The starting design is a 70-residue minibinder that lays two helices against a putative bacterial RNA 2'-phosphotransferase.

Target sequence: MKYAMVKSGRYMVHSVPKKLLKQPAIPPIALYHGTSPELARIILKDGLLPMRRQYVYLSIDIDTAIQVGRRKSNKPVLLQIETDGTMKNGTIFYRGNDIVWLANHISSEFIASHVQE

Starting binder: MTQIEKRANAAQRLMEAMQEDIREFGEEQRREGPNPKEIRAFLKYIAQGVDAAMALLEEVAEELKRQAAQ

Structure prediction before any mutation:
Amino acid sequence: MKYAMVKSGRYMVHSVPKKLLKQPAIPPIALYHGTSPELARIILKDGLLPMRRQYVYLSIDIDTAIQVGRRKSNKPVLLQIETDGTMKNGTIFYRGNDIVWLANHISSEFIASHVQE
Amino acid sequence: MTQIEKRANAAQRLMEAMQEDIREFGEEQRREGPNPKEIRAFLKYIAQGVDAAMALLEEVAEELKRQAAQ
Repeated sequence: MKYAMVKSGRYMVHSVPKKLLKQPAIPPIALYHGTSPELARIILKDGLLPMRRQYVYLSIDIDTAIQVGRRKSNKPVLLQIETDGTMKNGTIFYRGNDIVWLANHISSEFIASHVQE
Repeated sequence: MTQIEKRANAAQRLMEAMQEDIREFGEEQRREGPNPKEIRAFLKYIAQGVDAAMALLEEVAEELKRQAAQ
């Protein structure tokens, strides 16, 4: 409405409203997603489409992505995301930390199976 | 920064983010009324964060084991 909430603490945001973990940023040209063979098939067809306010976790590091996949299957599949095309298609990437990135959605046309898995 | 430090820090930040995600989701569900479909999807989403954090910690543990074996 207006300023009337004024000095009464219109902002009780004395704590930082937001952790710096999810900062929009330009990702490396490739990011990776490790998963099970079953989920990989679905992702390669339909893309990575989480619900609102949810994110897909991606790794800059192939080894970390493979390790994530191993938590889902003893024969993990490594998927590679082409990030430049994904950004041009409207996806926003967020830097989670030095290794992990997040995205809200990724079209399957920018997702491929990584051959050297 | 060493690979151990980099990964441990990354895991810590993921856990902090998951705590905030859980808090925000809980507030939203209380405000709008619990929705089973959204709760199931949210749990899968949190599981992704847990898997990422565990993968990073497992890599730290393997490196420490390797260093100790020298």

Helix 1 runs along target loops, meeting Leu21, Lys22, Asn97 and Ile99. Helix 2 crosses the target's strand residue Tyr57 and follows the helical face formed by Thr64, Gln67, Val68, Arg71 and Lys72. All structures and binding effects here are computed, not measured. Each design is compared with the parent sequence, the best so far, which is initially the starting binder.

## Design 1: Met54Phe/Leu56Arg/Glu58Gln

On helix 2, Met54 rests against the target's Arg71, Leu56 contacts Thr64 and Ile99, and Glu58 bonds to Gln67 and Arg71. With all three swapped, the modelled interaction gets weaker. No reliable pose emerges. Putting a charge beside Ile99 or removing the Arg71 salt bridge could be responsible, but the effects cannot be separated.

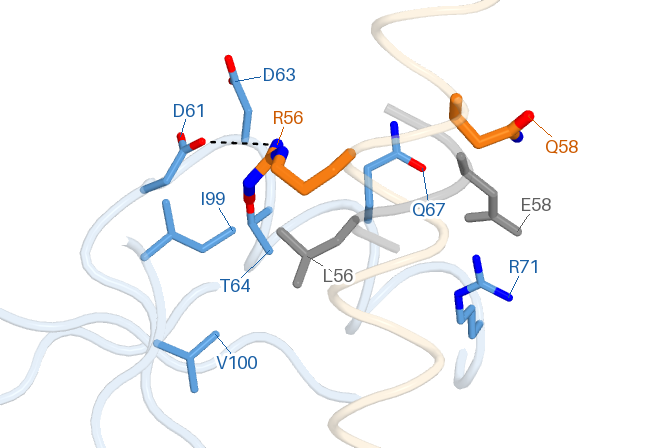
Leu56Arg and Glu58Gln near the target's Thr64, Gln67, Arg71 and Ile99, with old side chains gray, new ones orange and target residues blue. Here and below, any dashes link polar atoms that lie close in one sampled model; a bond that most other predictions lack is treated as absent in the text.

## Design 2: Asp51Ala

Asp51, on helix 2, forms salt bridges with the target's Arg71 and Lys72. Trimming it to alanine is predicted to be deleterious. The binder's placement becomes uncertain, probably because a methyl group offers this basic patch no countercharge.

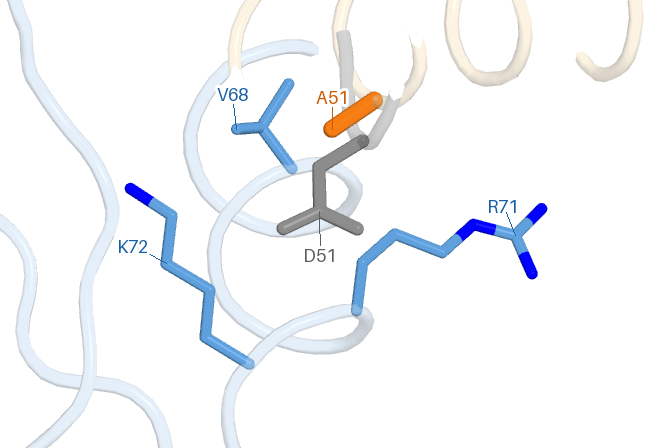
Asp51Ala beside the target's Val68, Arg71 and Lys72.

## Design 3: Ala10Thr/Ala17Glu/Glu58Asp

On helix 1, Ala10 lies against the target's Asn97, making a backbone hydrogen bond, and Ala17 touches Leu21. The third swap shortens Glu58, partner of the target's Gln67 and Arg71. This combination comes out behind in the prediction, without a dependable structure. Crowding at position 10, charge beside a leucine and the acid's shorter reach are all possible causes.

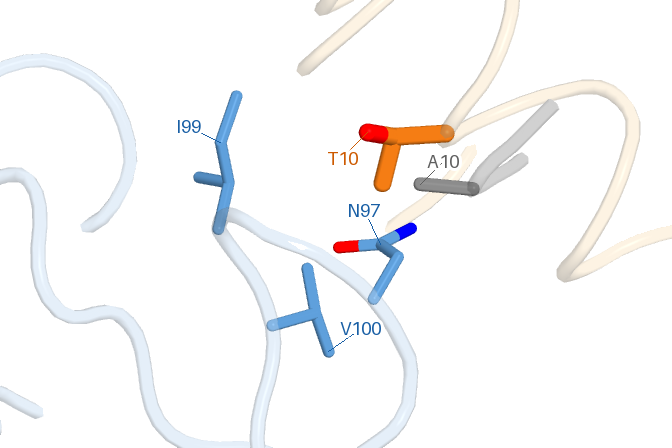
Ala10Thr with the target's Asn97, Ile99 and Val100.

## Design 4: Tyr45Asn

Tyr45 extends from helix 2 across the target's Gln54, Tyr55 and Tyr57. With asparagine in its place, the modelled interaction weakens. The new contacts are unclear, but a small amide presumably cannot cover the surface that the aromatic ring does.

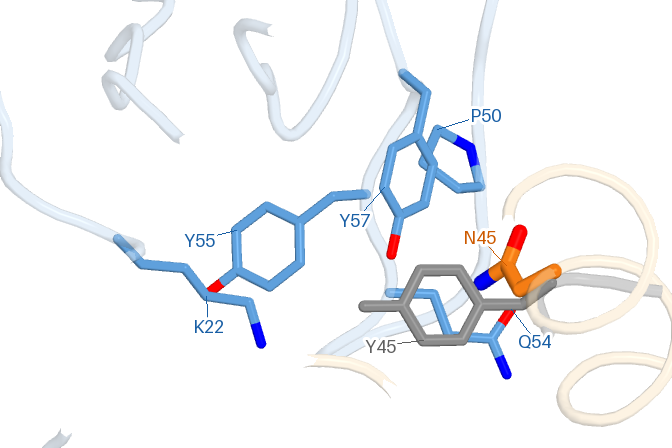
Tyr45Asn, overlaid on the parent's pose, near the target's Gln54, Tyr55 and Tyr57.

## Design 5: Leu56Ile

The binder's Leu56, which sits against the target's Thr64 and Ile99, becomes its isomer. The swap is predicted to be deleterious and leaves the docking in doubt. Since size and hydrophobicity hardly change, shape is the likely issue: isoleucine branches closer to the backbone.

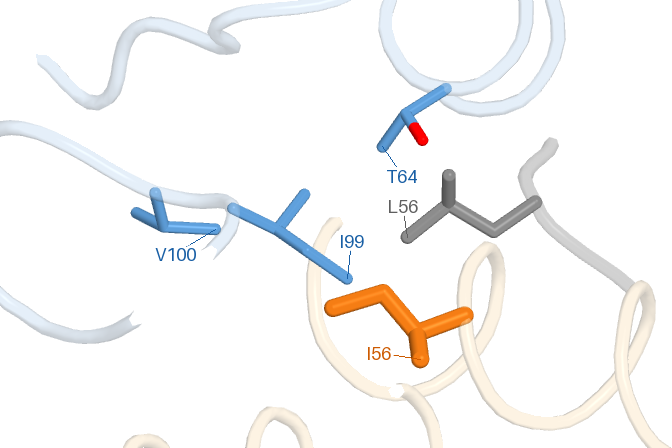
Leu56Ile beside the target's Thr64, Ile99 and Val100.

## Design 6: Gln48Val

Gln48, on helix 2, leans on the target's Tyr57. The valine design comes out behind in the prediction and cannot be placed reliably. Valine may be too short to reach the ring as glutamine does, and it is generally less comfortable in a helix.

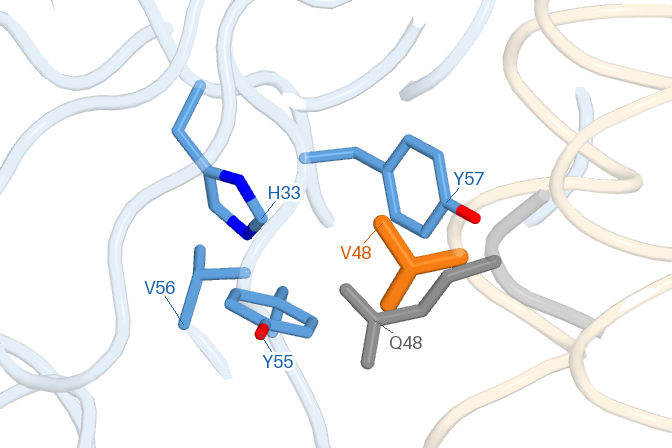
Gln48Val, superimposed on the parent's pose, near the target's Tyr55 and Tyr57.

## Design 7: Ala10Ile

The binder's Ala10, tucked against the target's Asn97, now changes alone. The modelled interaction gets weaker, and no trustworthy pose results. Both threonine and isoleucine add branched bulk here, which suggests that the helix passes too close to the loop to accommodate it.

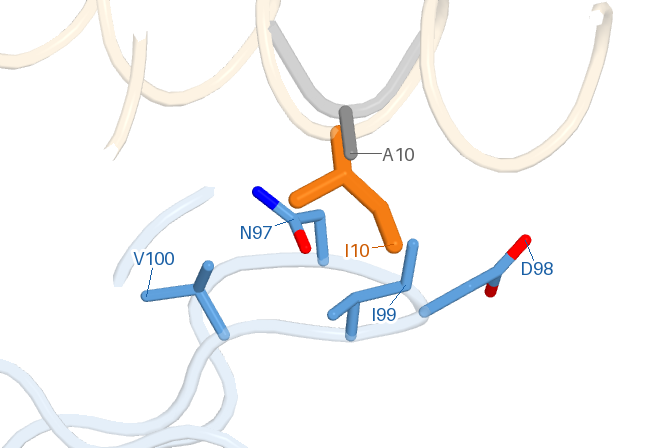
Ala10Ile, laid onto the parent's pose, by the target's Asn97, Asp98 and Ile99.

## Design 8: Arg7Tyr

Early in helix 1, Arg7 pairs with the target's Asp61 and lies along Ile99. Tyrosine is predicted to be deleterious here. With the geometry unresolved, the cost could come from the lost charge or from a rigid ring fitting less well than a flexible chain.

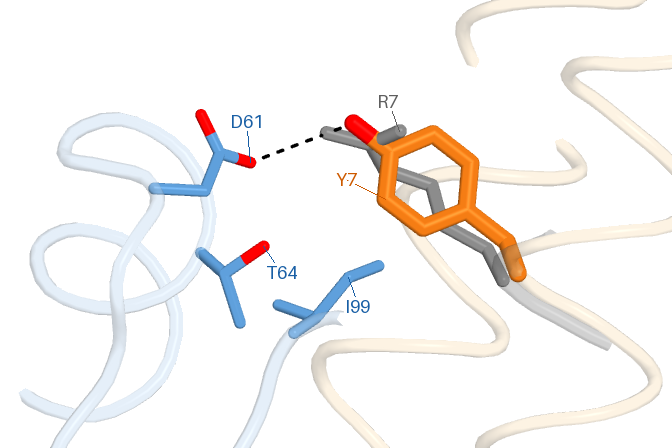
Arg7Tyr with the target's Asp61, Thr64 and Ile99.

## Design 9: Arg7Asn/Arg13Leu/Phe42Tyr

These swaps replace Arg7, next to the target's Asp61 and Ile99, Arg13, which contacts Asn97, and Phe42, which grazes Gln54. The design falls behind in the prediction, with no well-defined pose to show which swap matters. The starting binder remains the parent sequence.

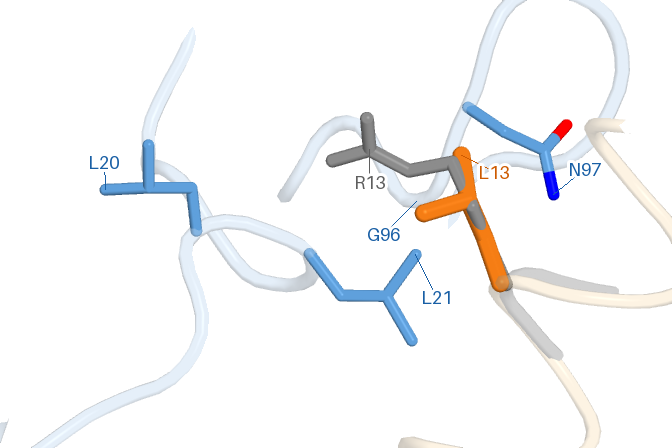
Arg13Leu, overlaid on the parent's pose, near the target's Leu21, Gly96 and Asn97.

## Design 10: Glu59Met

Glu59, late in helix 2, rests on the target's Thr64 and hydrogen-bonds to its side chain and backbone. With methionine, the modelled interaction gets much stronger. Met59 spreads over the target's Asp63, Thr64 and Gln67, so close packing apparently serves this site better than hydrogen bonds. Removing a negative charge near Asp63 may also help. Elsewhere, the binder's Glu24 reaches the target's Lys18, while Arg7 gives up its salt bridge to Asp61, which seems dispensable here. This becomes the parent sequence.

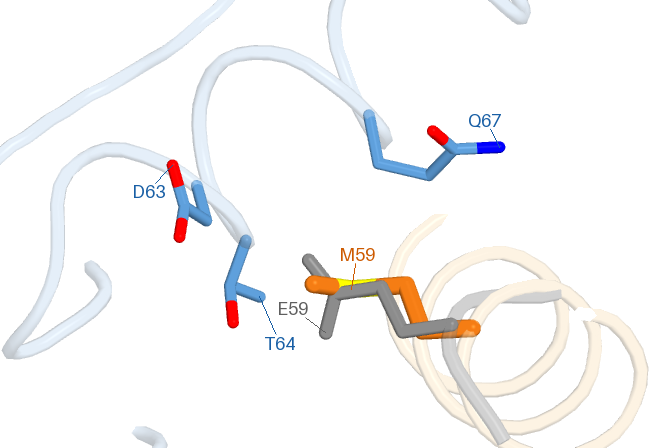
Glu59Met beside the target's Asp63, Thr64 and Gln67.

## Design 11: Glu16Val

Glu16, on helix 1, only brushes the target's Leu21. The swap is predicted to be neutral. Val16 finds no lasting partner, and the contact between the binder's Glu24 and the target's Lys18 disappears, suggesting that neither binder position contributes much. The parent sequence keeps Glu16.

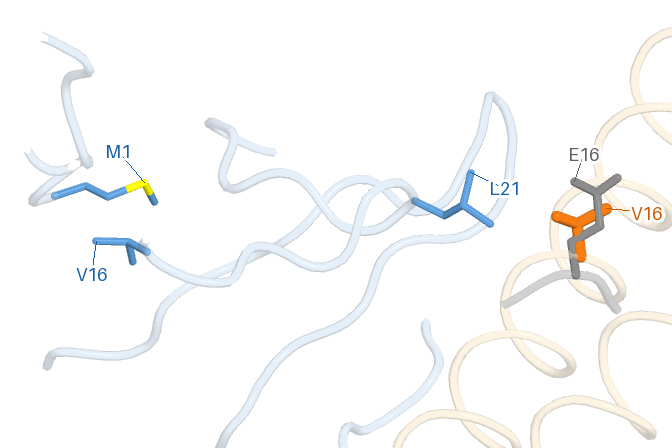
Glu16Val in the binder, with the target's Met1, Val16 and Leu21.

## Design 12: Met54Glu

The binder's Met54 lies against the target's Arg71. With glutamate there, the design comes out far behind in the prediction. Glu54 keeps the contact and even adds a salt bridge, while the binder's Glu24 leaves the target's Lys18. These contacts do not explain so large a drop. One possibility is that Asp51 and Glu58 on the binder already satisfy the arginine, and a third acid between them mainly adds repulsion.

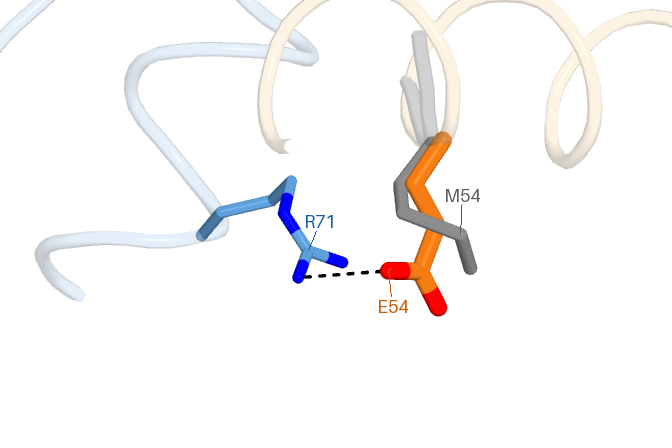
Met54Glu next to the target's Arg71.

## Design 13: Gly49Glu

Gly49, in helix 2, makes only glancing contact with the target's Tyr57. Glutamate is predicted to be strongly deleterious. It gains no stable contact, the binder shifts, and its Asp21 and Glu24 lose the target's Lys22 and Lys18, respectively. There is probably no room for a long, charged side chain in the original arrangement.

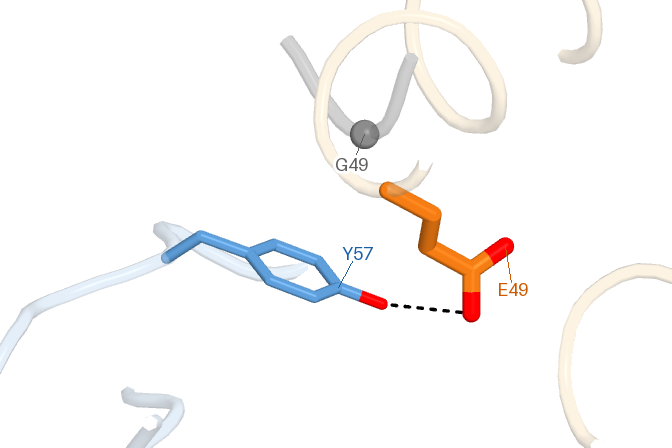
Gly49Glu near the target's Tyr57.

## Design 14: Ala52Ile

One turn farther along helix 2, Ala52 just reaches the target's Tyr57 and Val68. With isoleucine, the modelled interaction gets stronger. Ile52 settles against both, likely filling hydrophobic space that alanine leaves open. The binder's Tyr45 gains a hydrogen bond to the target's Tyr57 and its Lys37 meets Met51, although its Ala10, Leu14 and Asp51 lose some packing. Ile52 joins Met59 in the parent sequence.

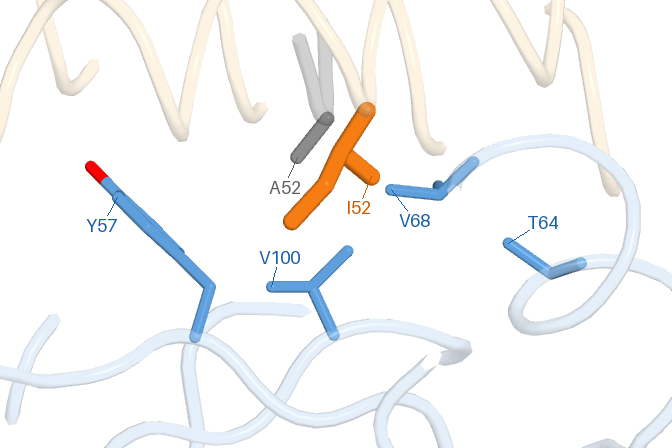
Ala52Ile among the target's Tyr57, Thr64, Val68 and Val100.

## Design 15: Phe42Ser

Phe42, on helix 2, skims the target's Gln54. The serine design comes out behind in the prediction. Ser42 touches Gln54 just as lightly, but the binder moves: its Ala17 leaves the target's Leu21, its Asp21 loses Lys22, and its Ala41 trades Met51 for a backbone hydrogen bond to Gln54. The ring may therefore act indirectly, bracing the binder's own helices.

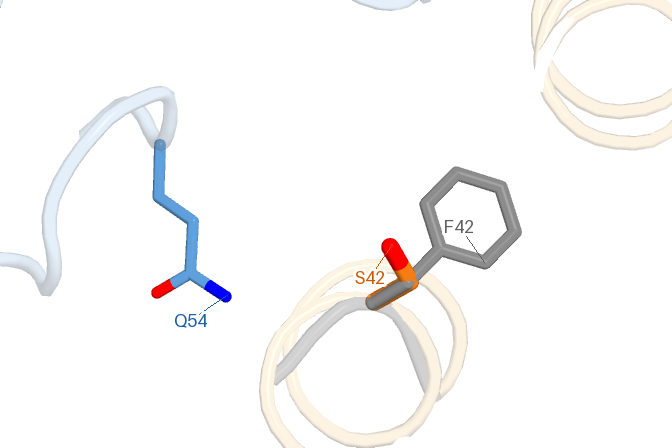
Phe42Ser by the target's Gln54, with the parent binder laid onto the new pose.

## Design 16: Arg13Trp/Gln48Glu/Ile52Val

In the parent sequence, Arg13 contacts the target's Asn97, Gln48 meets Tyr57, and Ile52 sits on Tyr57 and Val68. Together the swaps are predicted to be beneficial, and all are kept.

Trp13 nestles among the target's Leu21, Gly96, Asn97, Val100 and Leu102, with hydrogen bonds to the backbone of Leu21 and Gly96. Glu48 retains Tyr57 and adds a salt bridge to the target's Lys72, while Val52 keeps both of isoleucine's partners. The binder's Leu14 regains the target's Val100 and its Glu28 pairs with Arg52, as its Lys6, Ala10 and Ala17 give up contacts. The broad indole ring and the added charge pairing are plausible contributors, but no swap can be credited individually.

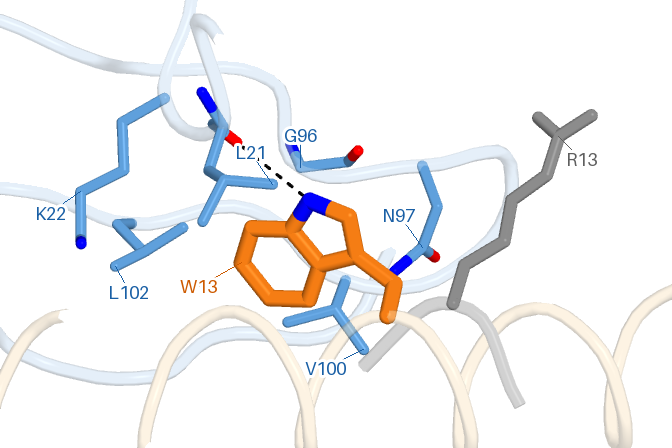
Arg13Trp among the target's Leu21, Gly96, Asn97, Val100 and Leu102.

## What the target asks of a binder

Design 16 is the best overall and comes out far ahead of the start in the prediction, with a confidently modelled interface. It carries Arg13Trp/Gln48Glu/Ala52Val/Glu59Met.

Final binder: MTQIEKRANAAQWLMEAMQEDIREFGEEQRREGPNPKEIRAFLKYIAEGVDVAMALLEMVAEELKRQAAQ

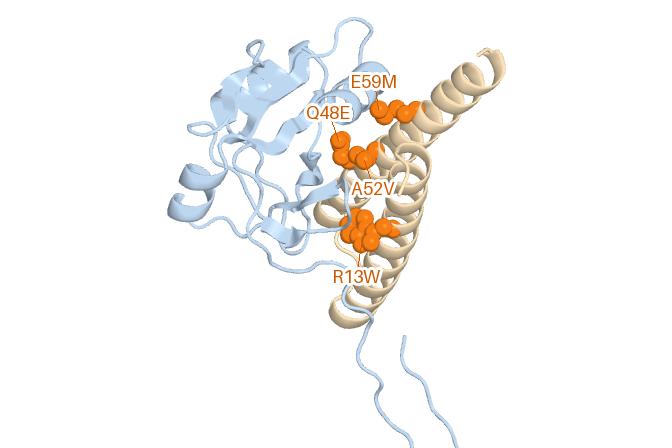
The whole final complex, with the target pale blue, the binder pale orange and side chains that differ from the start as orange spheres.

The predictions favor well-fitted packing along helix 2: an aromatic ring at 45 and a branched hydrophobic residue at 52 against the target's Tyr57, then leucine at 56 and methionine at 59 around its Thr64. Beside this strip, they favor an acid at 51 facing the target's Arg71 and Lys72, joined in the best design by glutamates at 48 and 58. On helix 1, they favor keeping Arg7 and a small Ala10 near the target's Ile99. Tryptophan at 13 spans the neighboring loops, though its support comes only from a combined swap.

The changes to avoid, by the same predictions, are branched bulk at 10, valine at 48, isoleucine at 56, and glutamate at 49 or 54, even where it makes a salt bridge. The binder's Phe42 and Gly49 are also worth keeping, since they appear to preserve the pose despite making little contact with the target.